# Tuning a nanobody against a plant NYN domain

The chemical problem at this site is that greasy and charged side chains share one mostly helical surface. A binder has to cover the hydrophobic residues while giving the nearby acids and lysines partners good enough to replace the water they lose. The target is an NYN domain-containing protein from Brassicaceae, and the binder is a nanobody (VHH).

Target sequence: MSAFPGDYAAAETGIFWDIEDCKIDVDLNASQVLQNIKLTISRAGHHGTVSIRAYGDMTGHEFPSEGIKLNHFPAGERYARHSKMLEDIIAWSAEHPQPSNLMLIMKDTSPDFIEVVQLLKSKKNYMFHIVQPGSGFGRA

Starting nanobody: EVQLVESGGGVVQPGGSLRLSCVASRIIVSDSIMAWYRQTPGNQRDWLATILPSGSTMYADSVKGRFTVSRDNAKNTVYLQMNSLRPEDTALYYCRDLLPGYWGQGTLVTVSS

Folding the sequences together gives this model.
Amino acid sequence: MSAFPGDYAAAETGIFWDIEDCKIDVDLNASQVLQNIKLTISRAGHHGTVSIRAYGDMTGHEFPSEGIKLNHFPAGERYARHSKMLEDIIAWSAEHPQPSNLMLIMKDTSPDFIEVVQLLKSKKNYMFHIVQPGSGFGRA
Amino acid sequence: EVQLVESGGGVVQPGGSLRLSCVASRIIVSDSIMAWYRQTPGNQRDWLATILPSGSTMYADSVKGRFTVSRDNAKNTVYLQMNSLRPEDTALYYCRDLLPGYWGQGTLVTVSS
Repeated sequence: MSAFPGDYAAAETGIFWDIEDCKIDVDLNASQVLQNIKLTISRAGHHGTVSIRAYGDMTGHEFPSEGIKLNHFPAGERYARHSKMLEDIIAWSAEHPQPSNLMLIMKDTSPDFIEVVQLLKSKKNYMFHIVQPGSGFGRA
Repeated sequence: EVQLVESGGGVVQPGGSLRLSCVASRIIVSDSIMAWYRQTPGNQRDWLATILPSGSTMYADSVKGRFTVSRDNAKNTVYLQMNSLRPEDTALYYCRDLLPGYWGQGTLVTVSS
């Protein structure tokens, strides 16, 4: 059973960002990318509460102290990073009502990610926005 | 109405093993995201393990390598095999159907000498 379009506009949006797959462009900083992510969500018609989680090597990045949850992983530990992302998506979805919006900012989704996405769409009417490298990610 | 009934809890010595069962009714476990949680008094419930419809499994770091989640689709039952048990594993253990979020009643595990 599908939710009405207006229900998604007020629904919460969870953002799960692999900063190794989708890097901050050299001419931008973390704050600019975060602002642009929020603008992207708003332009898609979603104005509810936004929670952002980032995953990857946080060394050398200056993220704001508020508005984002950082999950540090050494560069090259992609399996551990993606496992934590999937765990967090499932945990987030267990505590959030339908409908909700999820934005996945990552590359090369695994079969487990695809399975969870399909279940959340069918069982909780979640809407998904999937952003890949080279899509203009993080730019105004 | 969906019901999840845990069993198999009990008292065990450190280093011992237990197998918990969760029998489900009015849902099909093989089509569901099923999970195990545990709770100590005064604390929130901690996620331990998840099994997806595909059979893929995920574990919290605190139990990885010691606990195994599995299921028997013919019996509509999810299991938690707990090995190398420690006193800190003493808790009330819950089965959960994560979508839409149904909880079982819990089964008590006590690890003490």

All structures and binding outcomes here are computed, not measured. Numbering runs sequentially along each chain, with no antibody scheme. Each variant puts one substitution into the running best and is compared with it.

## CDR2 and the acidic patch

P53T replaces a CDR2 proline that rests against target L119. The predicted change in binding is a decrease. The threonine contacts target E115 and hydrogen bonds to it, but binder L52 loses target V116 and binder R96 loses its salt bridge to target E95. The new bond probably does not make up for those losses, and the starting design remains the running best.

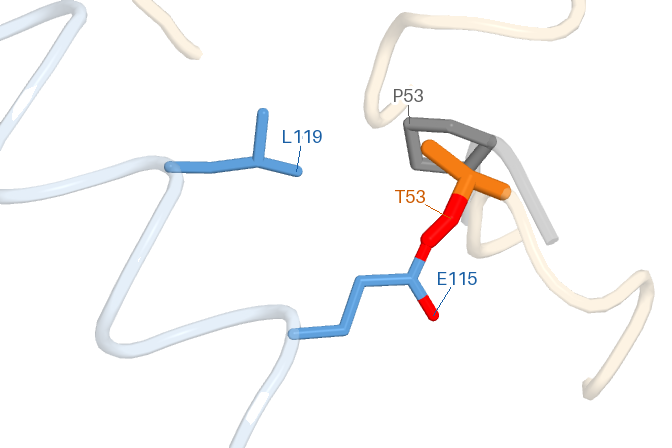
P53T beside target E115 and L119, with the old side chain gray, the new one orange and target residues blue. Throughout, dashed lines are the polar contacts of just the one model drawn; the text goes by what most predictions agree on, which may be fewer bonds.

L52G removes the neighboring leucine, which lies against target D112, E115 and V116. It is expected to come out behind the running best. No reliable binding pose emerges, so there are no new contacts to read. Glycine both empties the space and loosens the backbone, and either could unsettle CDR2.

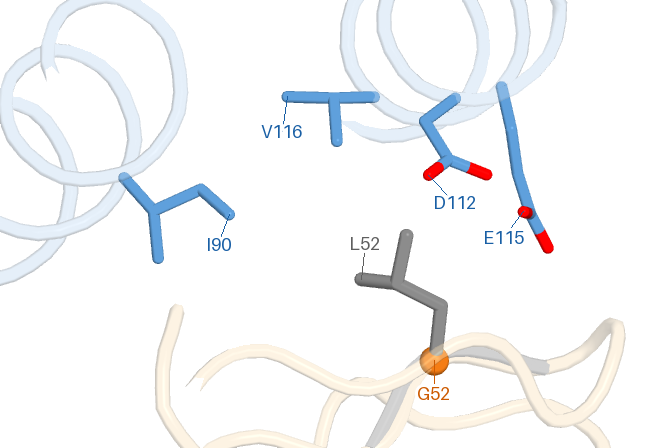
L52G laid onto the earlier design's pose, with target I90, D112, E115 and V116.

M58R puts a positive charge where methionine touches target L86 and I90. Carrying it, the binder is predicted to attach more firmly, and this variant becomes the running best. The arginine lies along target Y79 and S83, hydrogen bonds to S83 and S110, and forms a salt bridge with D112.

The pose shifts too. Binder Y37 gains a hydrogen bond to target E87, and binder Y59 and K64 reach target Y79, while binder R96 lets go of target A94 and E95 and binder L99 leaves target L119. The likely benefit is that arginine's broad, charged tip can satisfy an acid and neighboring hydroxyls together.

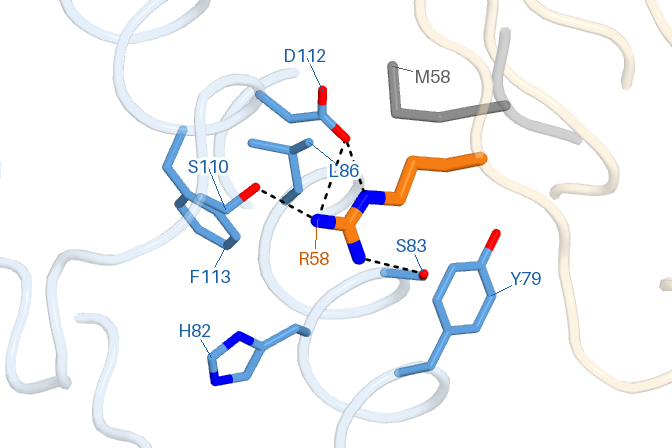
M58R among target Y79, S83, L86, S110 and D112.

## CDR1 and the edge of CDR3

I33E puts an acid into CDR1, where isoleucine sits against target I90 and L119. Predicted affinity falls sharply, and the variant has no dependable pose. A plausible reason is that a carboxylate pays heavily to leave water and gets nothing back from those hydrocarbon side chains.

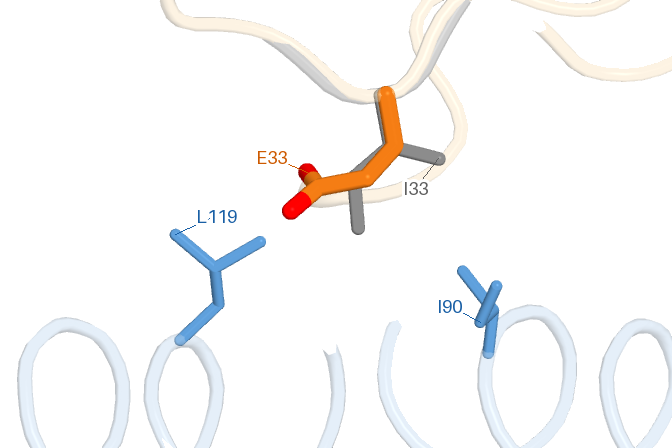
I33E laid onto the earlier design's pose, with target I90 and L119.

P100K changes a CDR3 proline that only grazes target A94. The modelled outcome for binding is an improvement, so K100 joins R58 in the running best. The lysine itself makes no lasting target contact. Next door, binder L99 gains a backbone hydrogen bond to target K124 and loses target L120, while binder D31 loses its backbone bond to target K123. The effect looks indirect, perhaps because the loop settles differently without proline's ring.

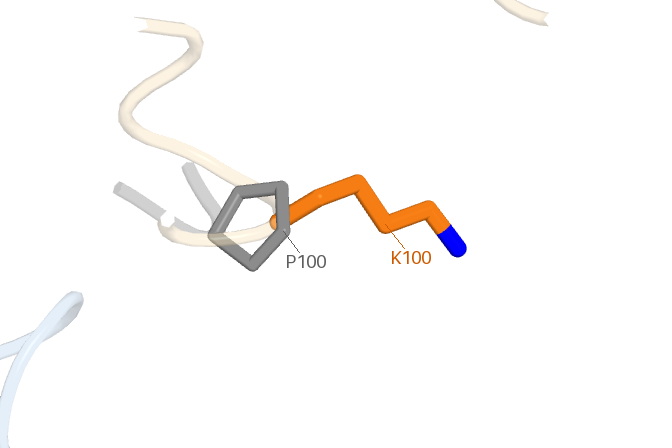
P100K, with no target residue close enough to be drawn.

G101Y adds an aromatic ring at the next position, where glycine just brushes target A94. What follows for computed binding is a large impairment. The tyrosine does pack against A94, but the backbone bond from binder L99 to target K124 disappears. The loop may need glycine's small size or unusual backbone freedom.

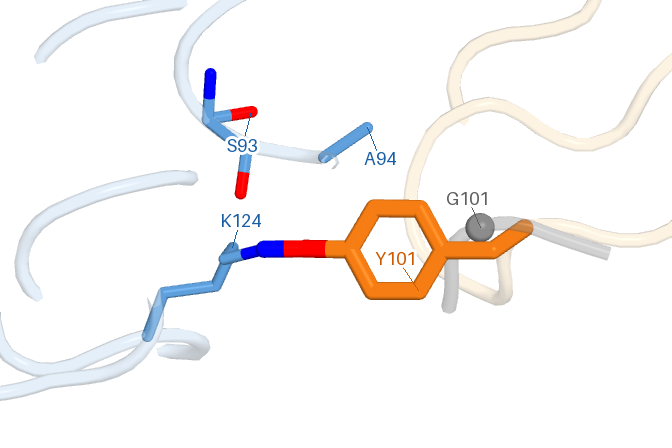
G101Y near target S93, A94 and K124.

## Side chains across the helical face

R58K keeps the charge of the arginine that engages target Y79, S83, S110 and D112. The predicted change in binding is a large decrease. Lysine only touches target L86, making neither the salt bridge nor the hydrogen bonds. Binder S56 picks up a bond to target D112, but binder K64 loses target Y79 and binder L99 loses its bond to target K124. Charge alone seems insufficient, since lysine lacks the reach and spread of hydrogen bond donors that arginine offers.

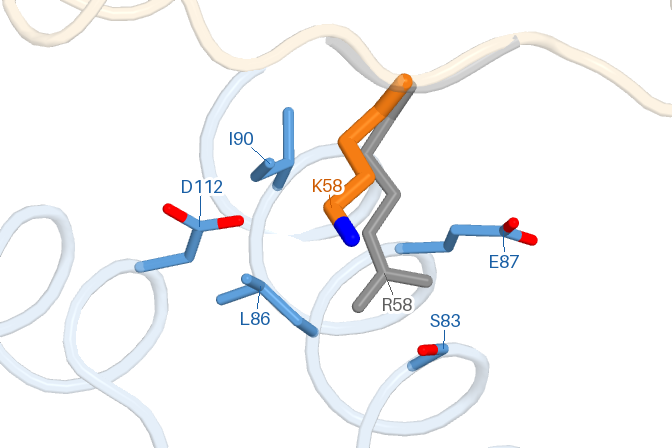
R58K, with the old binder laid onto the new pose, near target S83, L86, E87 and D112.

I33L swaps the isoleucine on target I90 and L119 for its isomer. In the prediction it comes out behind the running best. Leucine touches the same residues, yet the surroundings adjust. Binder S56 and R58 gain contacts around target D112 and L86, while binder Y37, W47 and R58 lose theirs with target E87, S83 and Y79, respectively. Moving the branch point may be enough to change how the whole nanobody sits.

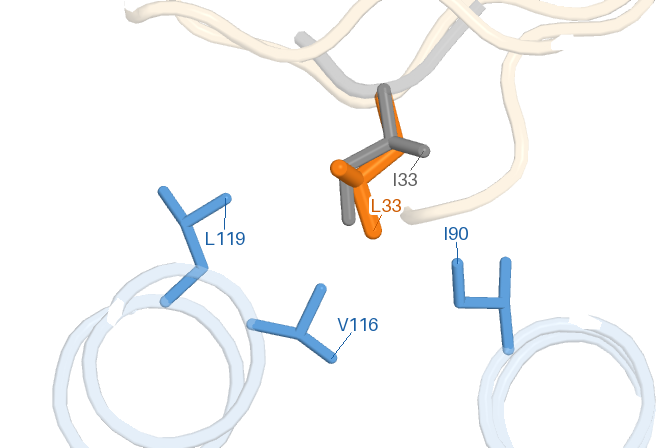
I33L with target I90, V116 and L119.

S54N enlarges a CDR2 serine that hydrogen bonds to target E115 through both backbone and side chain. Carrying it, the binder is predicted to attach much less firmly. Asparagine keeps the backbone bond, but its side chain merely rests against E115, and the bond from binder L99 to target K124 goes as well. Serine's short hydroxyl probably meets the carboxylate at a distance the longer amide cannot match.

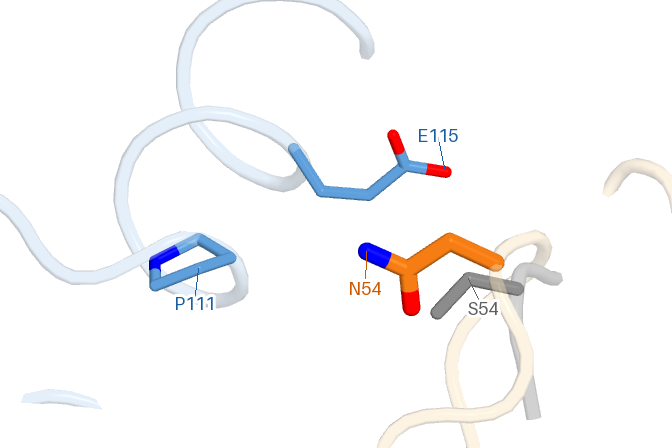
S54N beside target P111 and E115.

## CDR3 near target A94 and E95

R96N shortens and neutralizes a CDR3 arginine whose salt bridge to target E95 is present again in the running best. When you put it into the binder, predicted affinity falls. Asparagine has no consistent target contact, and binder L99 again loses its bond to target K124. Pairing with E95 likely takes both length and positive charge.

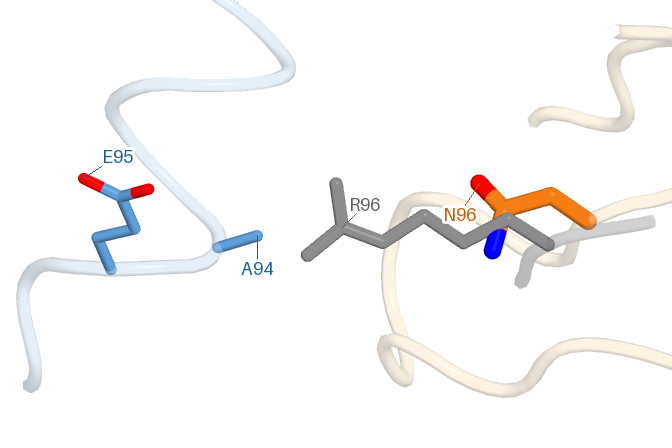
R96N with target A94 and E95.

G101L tries an aliphatic side chain in place of the glycine that skims target A94. The computed outcome for binding is a steep decline. Leucine packs on A94, and binder I33, S56 and R58 gain contacts with target V116, D112 and L86, respectively, though R58 loses target Y79. That list does not explain so large a drop. Together with tyrosine, the result suggests that this part of the loop tolerates bulk poorly, even when the bulk touches the target.

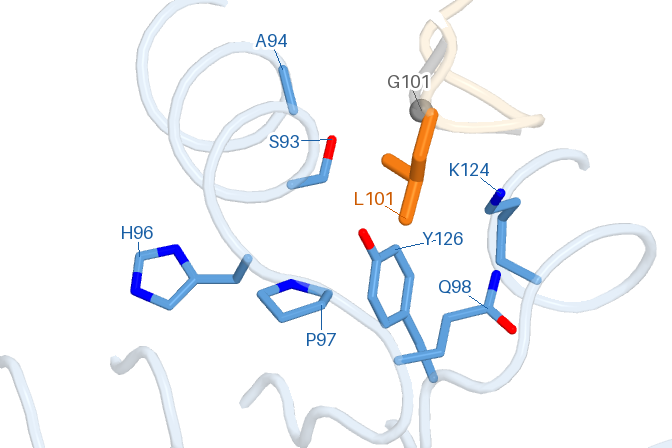
G101L, with the old binder laid onto the new pose, near target S93, A94, P97, K124 and Y126.

## Around target E115 and L119

P53Q returns to the proline resting on target L119. What follows for predicted binding is an enhancement, and the running best becomes M58R+P100K+P53Q. Q53 makes a backbone hydrogen bond to target E115. Binder S56 bonds to target D112 and binder R58 adds packing on target L86 and D112, although binder L52 loses target V116.

Proline has no backbone NH to donate, so freeing that group probably helps. That cannot be the whole story, because threonine also has one and bonded through its side chain instead. Its branched shape may suit the turn less well, though it was also tried before the pose shifted.

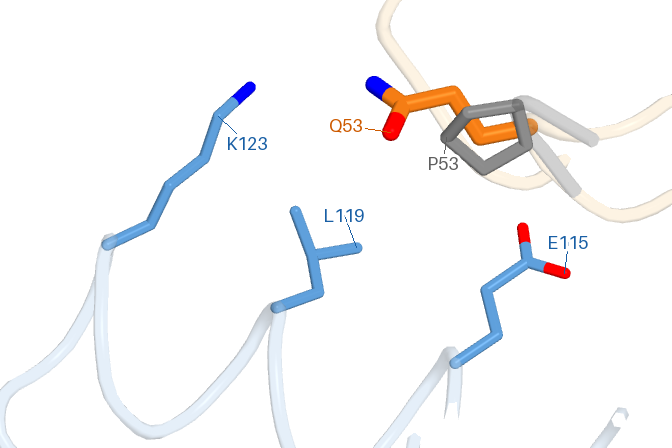
P53Q with target E115, L119 and K123.

L52P puts a ring into the backbone where leucine now touches target L86, D112 and E115. It is expected to come out far behind the running best. The nanobody adopts a different pose, with the proline against target A44, outside the original site. As with glycine, the likely trouble is losing the leucine's packing while also disturbing the CDR2 backbone.

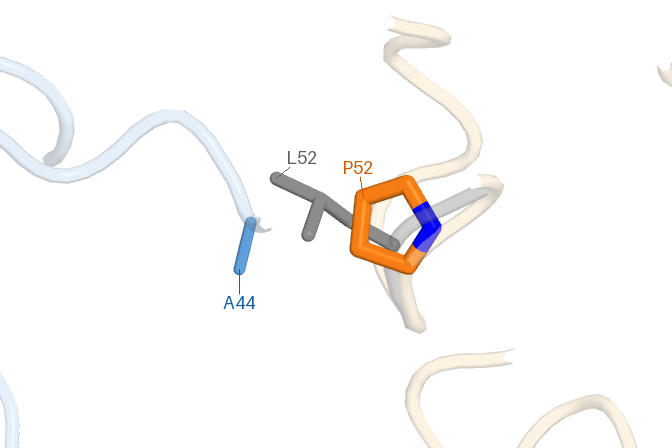
L52P, with the old binder laid onto the new pose, beside target A44.

I33F offers a larger hydrophobe in place of the isoleucine on target I90 and L119. Carrying it, the binder is predicted to attach less firmly. Phenylalanine keeps both partners and extends to target E115 and V116. Binder W47 and T50 gain hydrogen bonds to target E87, but binder L98 loses target A91. The ring may wedge the surfaces into a poorer fit despite touching more of the target.

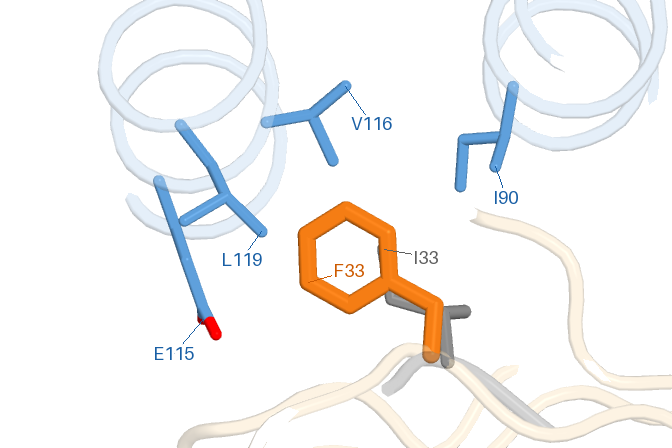
I33F among target I90, E115, V116 and L119.

I33G strips away that same side chain, leaving nothing to cover target I90 and L119. Predicted affinity falls a long way. Glycine makes no stable contact, binder R58 loses target Y79 and L86, and binder L98 loses target E87. New bonds from binder W47 and T50 to E87, and a contact from binder L99 to target K123, apparently cannot compensate. The pattern at position 33 suggests that being hydrophobic matters most, with isoleucine's shape adding a further advantage.

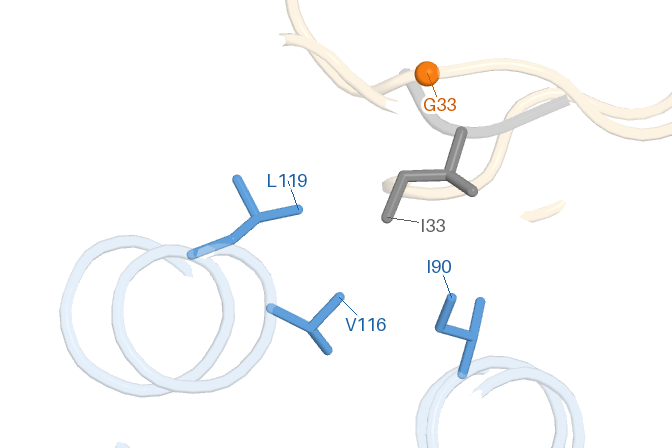
I33G with target I90, V116 and L119.

L99D places an acid in CDR3, where leucine contacts target I90 and L119 and its backbone bonds to target K124. The modelled outcome for binding is a decline. Aspartate keeps the backbone bond and forms a salt bridge with target K123, but gives up the hydrophobic contacts. An ion pair with a flexible surface lysine is probably worth less than covering that greasy patch.

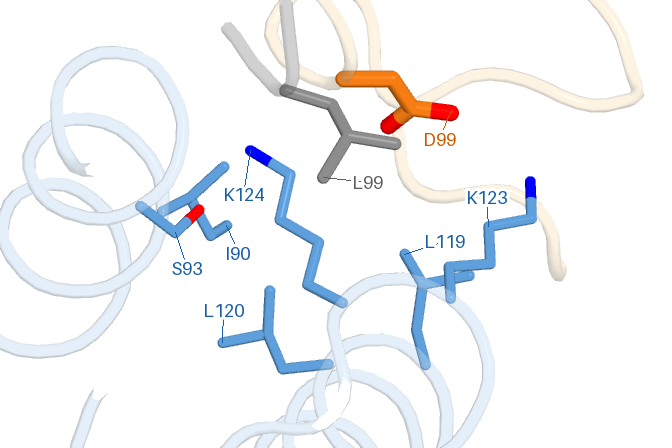
L99D among target I90, L119, L120, K123 and K124.

## The polar contacts of CDR2

S54G removes the hydroxyl from the serine that bonds to target E115. What follows for computed binding is an impairment. The backbone bond survives, but the side-chain bond is gone, and binder R58 loses its hydrogen bond to target S110. Both glycine and asparagine keep the backbone bond and still fall behind, which points to the hydroxyl as the useful feature.

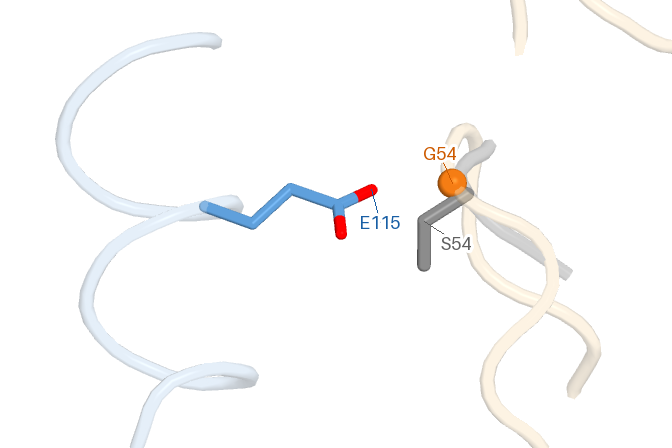
S54G beside target E115.

R58M restores the original methionine in place of the arginine that spans target Y79, S83, L86, S110 and D112. The predicted change in binding is a large decrease. Methionine touches target L86 and E87 without any of the arginine's polar bonds. Binder W47 loses target S83 and binder Y59 loses its backbone bond to target Y79. An unfavorable approach between binder D61 and target E77 also disappears, without rescuing the variant. The arginine appears to anchor this whole side of the interface.

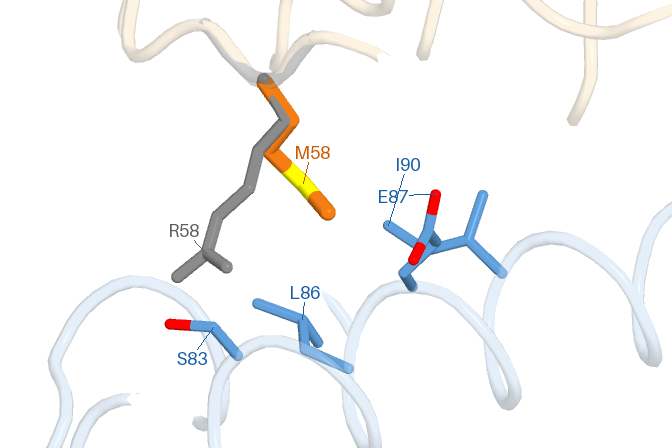
R58M, with the old binder laid onto the new pose, near target S83, L86, E87 and I90.

## What this target wants from a binder

The best design overall is P53Q+M58R+P100K. It is predicted to bind far better than the starting nanobody, and its modelled interface is a confident one.

Final sequence: EVQLVESGGGVVQPGGSLRLSCVASRIIVSDSIMAWYRQTPGNQRDWLATILQSGSTRYADSVKGRFTVSRDNAKNTVYLQMNSLRPEDTALYYCRDLLKGYWGQGTLVTVSS

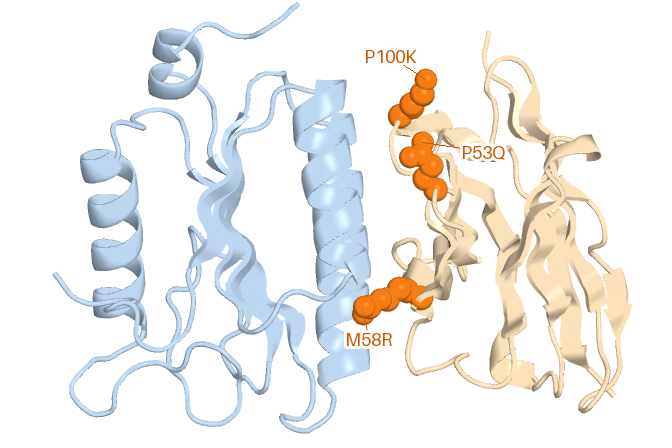
The whole final complex, with the target pale blue, the binder pale orange and the side chains that differ from the start as orange spheres.

The predictions favor hydrogen bond donors in CDR2 facing the target's acids. That means arginine at binder position 58 for target S83, S110 and D112, and serine at 54 and glutamine at 53 for target E115, with leucine at 52 packed alongside. Over target I90 and L119 they favor aliphatic side chains, namely isoleucine at binder position 33 and leucine at 99.

In CDR3 they also favor arginine at 96 for target E95, lysine over proline at 100, and glycine at 101. Binder Y37, W47 and L98 meet target E87 in the model, but no variant tests them directly.

The predictions argue against acids over the hydrophobic patch, bulk at binder position 101, and glycine or proline at 52. They also warn against trusting conservative swaps, since lysine for arginine at 58, leucine for isoleucine at 33 and asparagine for serine at 54 all lower predicted binding.